Target, a plasmid stabilization protein from the Bacteroidota/Chlorobiota group: MKEVQWTETAKKTLQETSDFILELWNSNVNDGFVEQLEYRINQLQNNPELGTAFQNTQIRKLVIHKTVSLFYTNTPKYIKLLVIWDNRQNSDKLLDKLTDANKR

Starting design, an 80-residue minibinder: SVDLEGMSLEELKAKAKEVIKEVDEAEEELKKKAEESEEPFEYELAIDLLNNLKEELRRLKTPEDLRASIAFTLDFLKMN

Predicted complex (target, then binder):
């Protein structure tokens, strides 16, 4: 089972996504999102190539819940989690966040 | 829903292929809606996410992962 590395950007965007869910819906929906995220991360630990290649890069995208996706890379040592993202948001901000996360 | 727990790996792979066909059909409907809509973004987003789910189904190798992703994809299709 491959180890997972949480980048600071992934932690921040997880919190931002959770805050958004709590604001628009409730804690039950947020708990469901968190449970699904944990399950999908466990799938990656057993199958690191599960996500779809993003824009001809080493970054992969995995659908988590509704419109929310996880962006990650499969490095030799770790599955590196980069960004948790609601795909309805501005894609320019996504690219900036992916660049920042991937450098750290 | 279908009893995915009772399916063998080969039955789950066959079910995944069946679900991929359902996704293809849903994508065709969404494409038509996007062409007719003044606000196509949500339809185009759904199509992109469905494409990602098809690729995931093609990569899954274990019964547990196939069961989970088949169920998730079917639920996603219900939401459009």
């Amino acid at each position: 089972m491959k180890e997972v590395q949480w980048t600071e950007t992934a932690k921040k965007t997880l919190q931002e996504t959770s805050d958004f869910i709590l604001e628009l819906w409730n804690s039950n929906v947020n708990d469901g999102f968190v449970e699904q995220l944990e399950y999908r991360i466990n799938q990656l630990q057993n199958n690191p190539e599960l996500g779809t290649a993003f824009q001809n890069t080493q970054i992969r995208k995995l659908v988590i819940h509704k419109t929310v996706s996880l962006f990650y890379t499969n490095t030799p040592k770790y599955i590196k989690l980069l960004v948790i993202w609601d795909n309805r948001q501005n894609s320019d901000k996504l690219l900036d966040k992916l660049t920042d996360a991937n450098k750290r | 829903s279908v009893d995915l727990e009772g399916m063998s790996l080969e039955e789950l792979k066959a079910k995944a292929k069946e679900v991929i066909k359902e996704v293809d059909e849903a994508e065709e409907e969404l494409k038509k809606k996007a062409e007719e809509s003044e606000e196509p973004f949500e339809y185009e987003l759904a199509i992109d996410l469905l494409n990602n789910l098809k690729e995931e189904l093609r990569r899954l190798k274990t019964p547990e992962d196939l069961r989970a992703s088949i169920a998730f994809t079917l639920d996603f299709l219900k939401m459009n």

The site spans a target helix carrying Q36, Y39 and R40, a loop around L50, a strand running from R60 to H65 with the turn after it, and a loop bearing N87 and R88. The binder meets it mainly with its second and third helices. All structures and effects here come from prediction, not measurement, and real binding may differ. Each mutant is built on and compared with the reference, the best design so far, beginning with the starting design.

True or false: A46I would cost the binder some of its binding.

Prediction: True, some binding is lost. A46, in the binder's second helix, has no steady contact with the target, yet with isoleucine the complex cannot be modelled reliably. The contacts do not explain why.

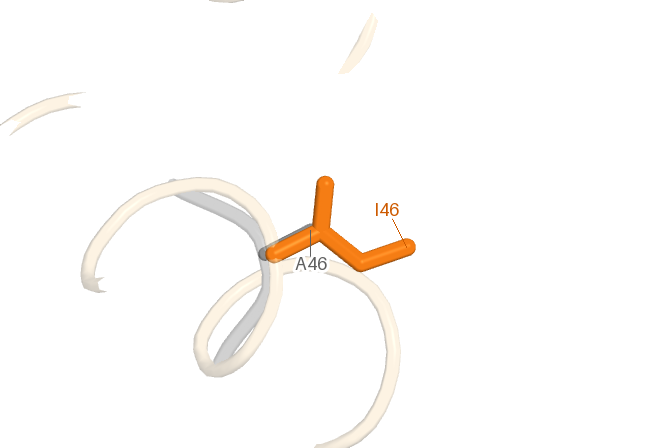
A46I overlaid on the reference pose, with the old side chain gray and the new one orange; target residues, blue in other close-ups, are too distant to appear. The close-ups each come from a single predicted structure, whose polar contacts are dashed; the text goes by what most predictions agree on, which may be fewer bonds.

Which direction does affinity move with N52L, R59L, L60M and D65N?

Prediction: Downward. In the reference, binder N52 hydrogen-bonds to target T52, R59 bonds to the backbone of target L50 and G51, L60 rests on L50, and D65 grazes target Q43. The mutant's placement is uncertain. Leucine side chains cannot form those hydrogen bonds, a plausible cause, though no swap is isolated.

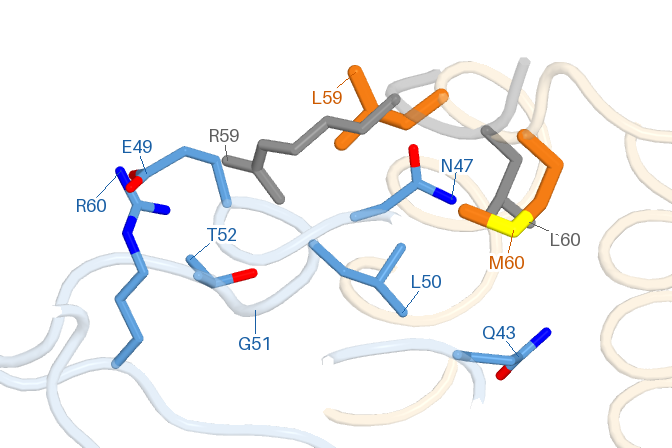
R59L and L60M near target N47, E49, L50, G51 and T52.

Is binding impaired by L60D?

Prediction: Yes, it is impaired. L60 sits in the loop between the binder's second and third helices, against target L50. Aspartate puts a charge beside that hydrophobic side chain, which may be why no clear binding arrangement emerges.

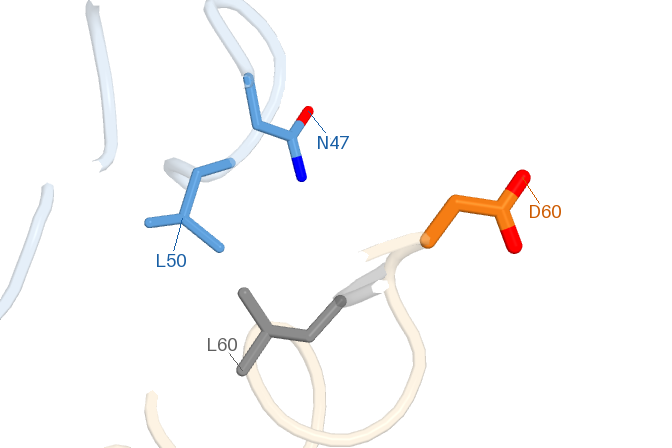
L60D overlaid on the reference pose, with target N47 and L50.

Would L49Q, E55Y, L60F and F72H make the binder better?

Prediction: Probably not; it looks worse. Binder L49 lies against target V63, L60 against L50, and F72 against Q36, V63 and I64, while E55 only brushes target T52. The mutant has no dependable fit. Making two hydrophobic contacts more polar could be responsible, but the four effects cannot be separated.

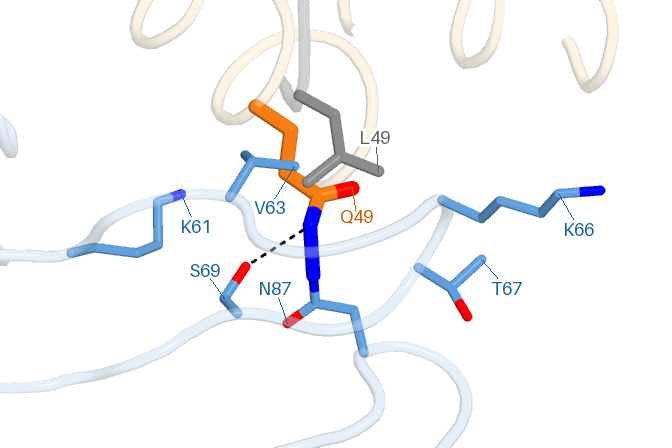
L49Q among target K61, V63, K66, T67, S69 and N87.

True or false: F72Q alone would weaken binding.

Prediction: True, binding weakens. The ring of F72, on the binder's third helix, bridges Q36 on the target helix and V63 and I64 on the strand. Glutamine is smaller and polar, so it probably covers this patch poorly, and the binder's position becomes doubtful.

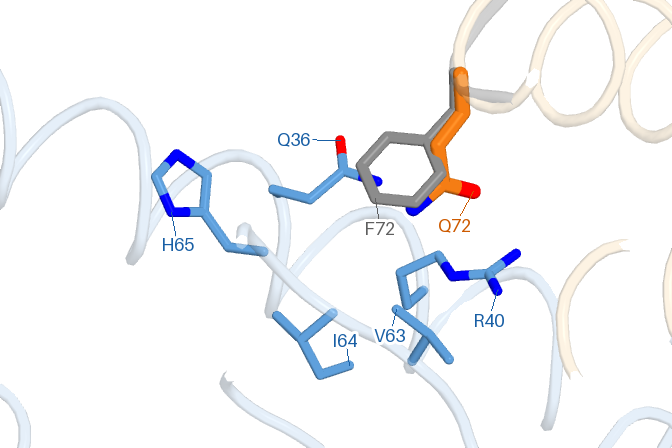
F72Q overlaid on the reference pose, with target Q36, R40, V63, I64 and H65.

Which way does affinity go with A68G?

Prediction: Sharply upward, and this mutant becomes the reference. A68, in the binder's third helix, leans on target Y39, whereas glycine makes a backbone hydrogen bond to it. Glycine usually destabilizes a helix, but here removing the methyl group seems to let the tyrosine reach the main chain.

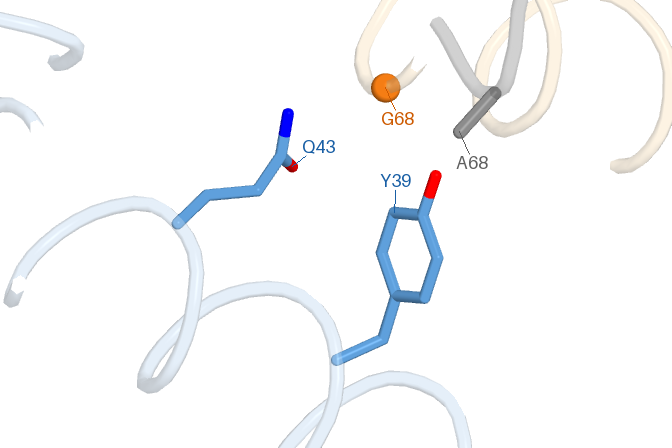
A68G beside target Y39 and Q43.

Does R59N impair binding?

Prediction: Yes, severely. In this reference, R59 on the binder's second helix hydrogen-bonds to the backbone of target E49 and L50, despite the like charge of target R60 nearby. Asparagine removes that repulsion but is probably too short to keep the bonds, and the mutant cannot be placed with confidence.

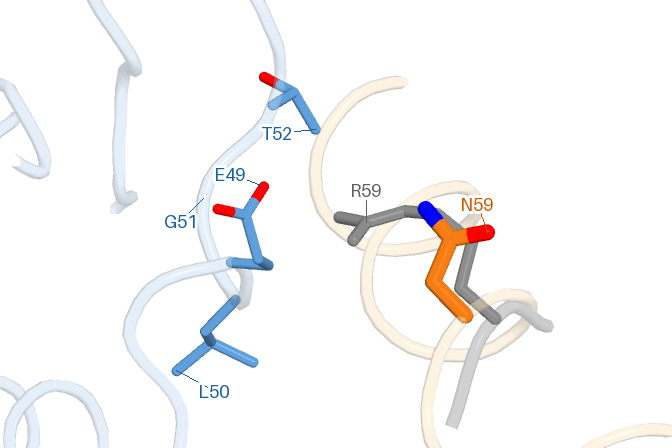
R59N beside target E49, L50, G51 and T52.

Would F76Y improve the binder?

Prediction: Probably, yes, and the swap joins A68G in the reference. At this third-helix position, either ring nestles against target V63, H65 and K66. Tyrosine also hydrogen-bonds to the backbone of K66, so the gain likely comes from adding a polar anchor without giving up the packing.

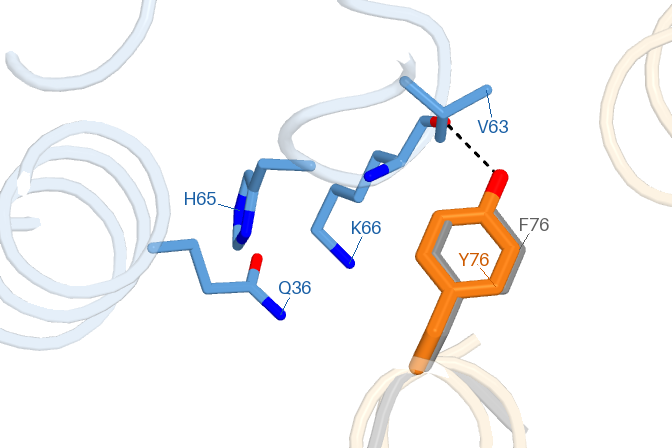
F76Y with target Q36, V63, H65 and K66.

True or false: L49M, D65Y, A71M and Y76I together would cost some binding.

Prediction: True, and the loss is large. Binder L49 contacts target V63 and T67, D65 hydrogen-bonds to target N47, A71 skims Y39, and Y76 bonds to the K66 backbone. The mutant yields no trustworthy complex. Isoleucine lacks both the ring and the hydroxyl of Y76, though the other swaps may matter too.

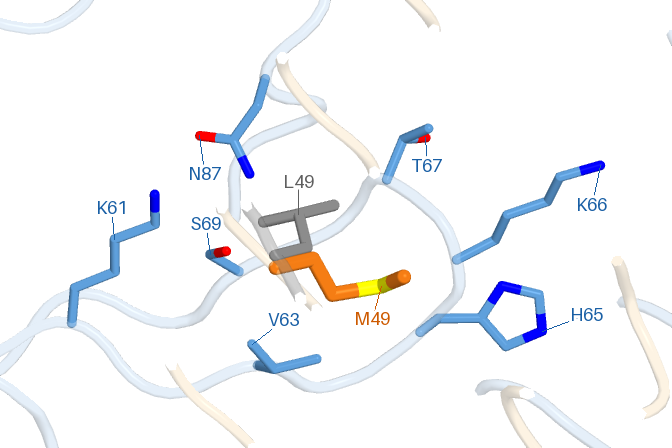
L49M near target V63, K66, T67 and N87.

In which direction does E42R move affinity?

Prediction: Steeply downward. E42, on the binder's second helix, makes only glancing contact with target R88, yet arginine leaves the binding arrangement unresolved. Replacing a negative charge with a positive one beside R88 plausibly introduces repulsion.

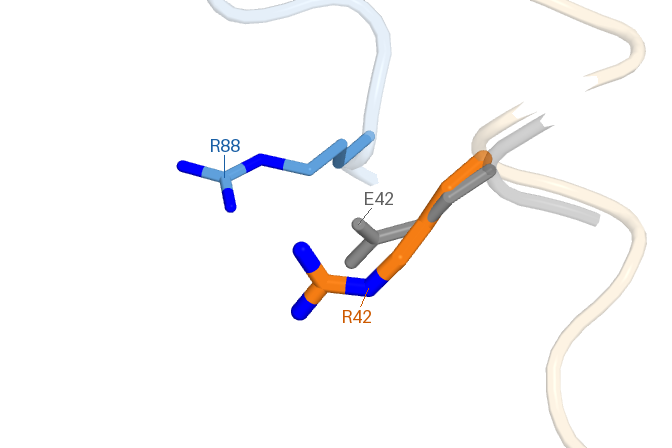
E42R overlaid on the reference pose, with target R88.

Is binding impaired by E56M, R59K, R67E and A71L?

Prediction: Yes, badly. Binder E56 forms a salt bridge with target R40 and touches L50, R59 bonds to the backbone of target L50 and G51, and R67 and A71 just reach Y39. The mutant's fit is unreliable. Methionine cannot keep the salt bridge and lysine offers fewer hydrogen-bonding options than arginine, so both are suspects.

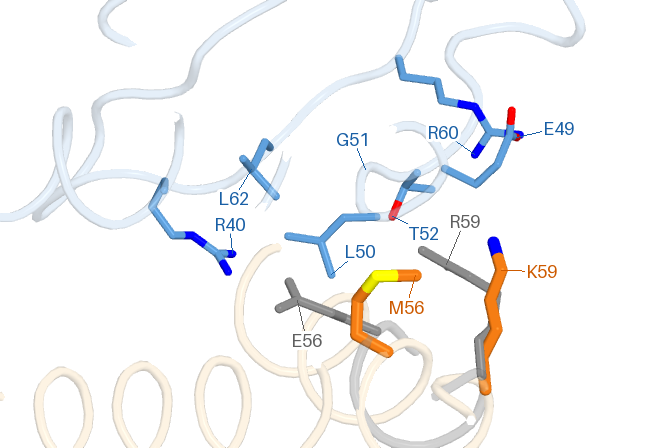
R59K and E56M overlaid on the reference pose, near target R40, L50, G51 and R60.

Would E42Q make a better binder?

Prediction: Probably not; it looks worse. Glutamine is about the size of glutamate but neutral, and the light contact with target R88 is no longer steady. Negative thus ranks above neutral, and positive costs the most, suggesting that binder position 42 contributes through electrostatic attraction.

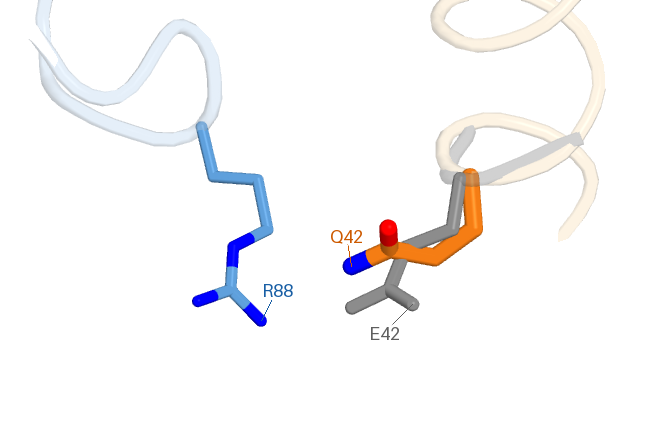
E42Q beside target R88.

True or false: F41T, F72Q, Y76W and N80Q would reduce binding.

Prediction: True, it falls a long way. Binder F41 lies on target R88, F72 now contacts target Q36, Y39, R40, V63 and I64, and Y76 bonds to target K66, which N80 scarcely reaches. No convincing complex emerges for the mutant. F72Q is already unfavorable alone in the starting design, and losing the tyrosine hydroxyl may add to the damage.

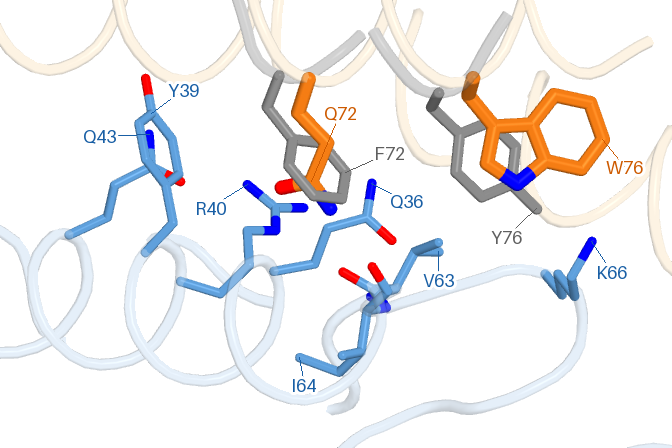
F72Q and Y76W overlaid on the reference pose, near target Q36, Y39, V63, I64 and K66.

Where does affinity go with E56T?

Prediction: Far downward. E56 reaches from the binder's second helix to pair with target R40 while resting against L50. Threonine is short, uncharged and less suited to a helix. It presumably gives up the salt bridge, although the mutant's placement is too uncertain to show its contacts.

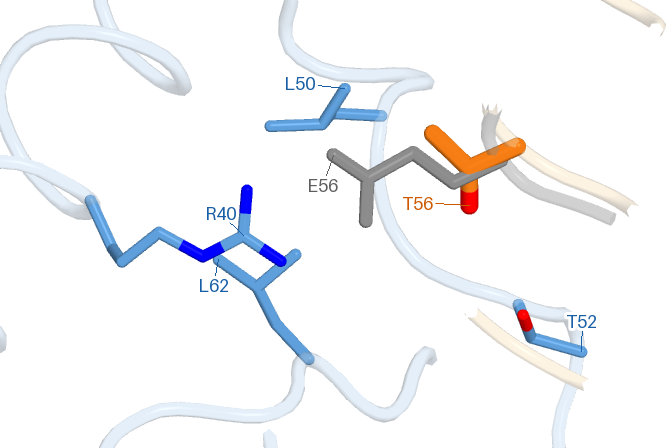
E56T overlaid on the reference pose, with target R40, L50, T52 and L62.

Do L45A, A46I, D48E and L49N impair binding?

Prediction: Not at all; binding is enhanced, and all four second-helix swaps enter the reference. A45 keeps the leucine's contacts with target T67, N87 and R88 and adds a hydrogen bond from its own backbone to N87. E48 preserves the salt bridge to target K61 and also touches N87. Where L49 lies against target V63 and T67, N49 stays on V63 and hydrogen-bonds to N87 and to the backbone of K66 and V68. I46 grazes target K66 and T67, where alanine has no steady contact. Elsewhere, binder N52 gains packing against target K61, and binder F41 loses its packing against R88.

The new hydrogen bonds are a likely source of the gain, since this part of the target offers polar partners that leucine's side chain cannot satisfy. Still, no swap can take sole credit, and A46I, unfavorable alone in the starting design, may simply be tolerated here.

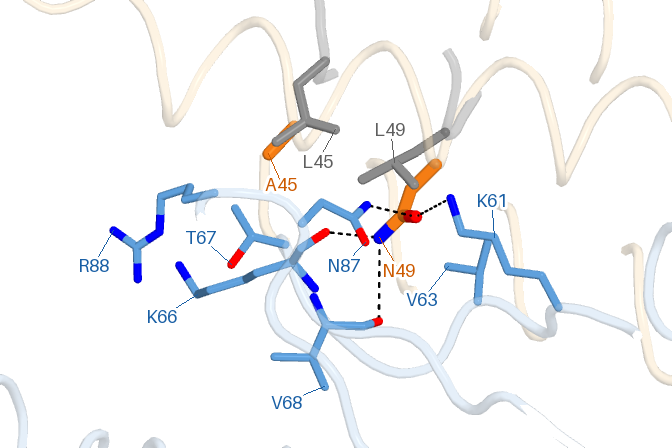
L49N and L45A among target K61, V63, K66, T67, V68, N87 and R88.

Would E48Y, N49L, G68H and F72Y make the binder better?

Prediction: Probably not; it looks much worse, with no reliable fit. Tyrosine lacks the charge that pairs binder E48 with target K61, and leucine cannot make the hydrogen bonds of N49. Histidine adds bulk where G68 meets target Y39, and Y72 brings a hydroxyl to the patch around target V63 and I64. Any of these could contribute.

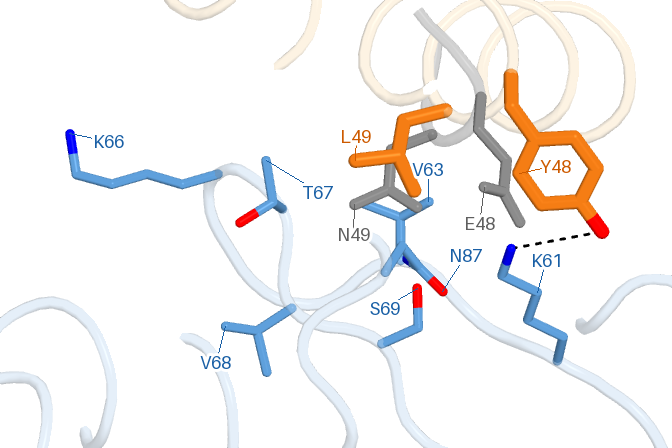
N49L and E48Y near target K61, V63, K66, V68 and N87.

True or false: Y76F would cost the binder some of its binding.

Prediction: False; binding stays about the same, and the reference keeps tyrosine. Phenylalanine retains the packing against target V63, H65 and K66 but loses the bond to the K66 backbone. Meanwhile, binder E42 gains a salt bridge with target R88, which may compensate. The value of the hydroxyl seems to depend on the rest of the interface.

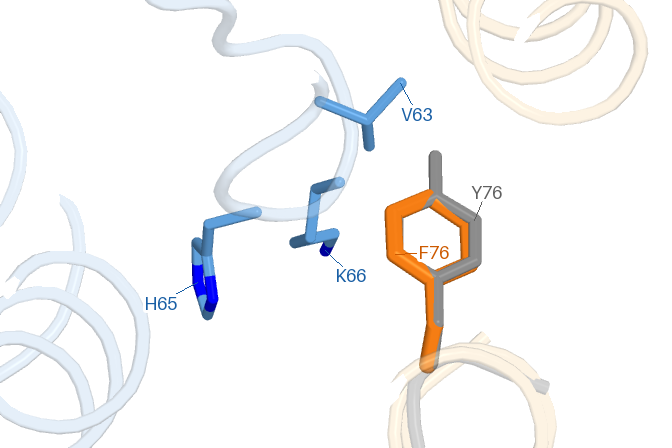
Y76F with target V63, H65 and K66.

The best design overall carries L45A, A46I, D48E, L49N, A68G and F76Y, and is predicted to bind far better than the start, in a confidently modelled complex.

Its sequence: SVDLEGMSLEELKAKAKEVIKEVDEAEEELKKKAEESEEPFEYEAIIENLNNLKEELRRLKTPEDLRGSIAFTLDYLKMN

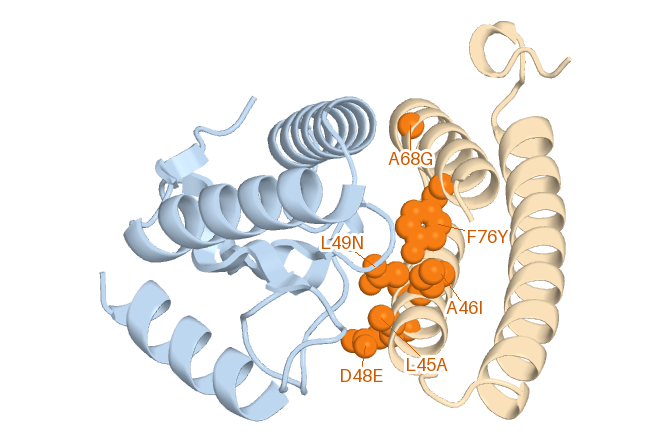
The whole final complex, with the target pale blue, the binder pale orange and the side chains that differ from the start as orange spheres.

What does this target want from a binder?

On the binder's third helix, the predictions favor glycine at 68, whose backbone meets target Y39, and phenylalanine at 72, spanning the target's helix and strand. Position 76 suits an aromatic ring against target V63, H65 and K66, with tyrosine ahead of phenylalanine in one setting and level in another. Binder D65 and S69 add hydrogen bonds to target N47 and Q43, though neither is tested alone.

On the second helix and the following loop, they favor glutamate at 56 for target R40, arginine at 59 for the backbone around target L50, and hydrophobic leucine at 60 for the L50 side chain. An acidic residue at 42 suits target R88. Small A45, acidic E48 and hydrogen-bonding N49 are favored as a group, along with I46, facing target K61, N87 and the turn at K66.

The predictions argue against removing the negative charge at binder position 42 or 56, shortening R59, and putting aspartate at 60 or glutamine at 72. At 68, even alanine's methyl group appears to be too much.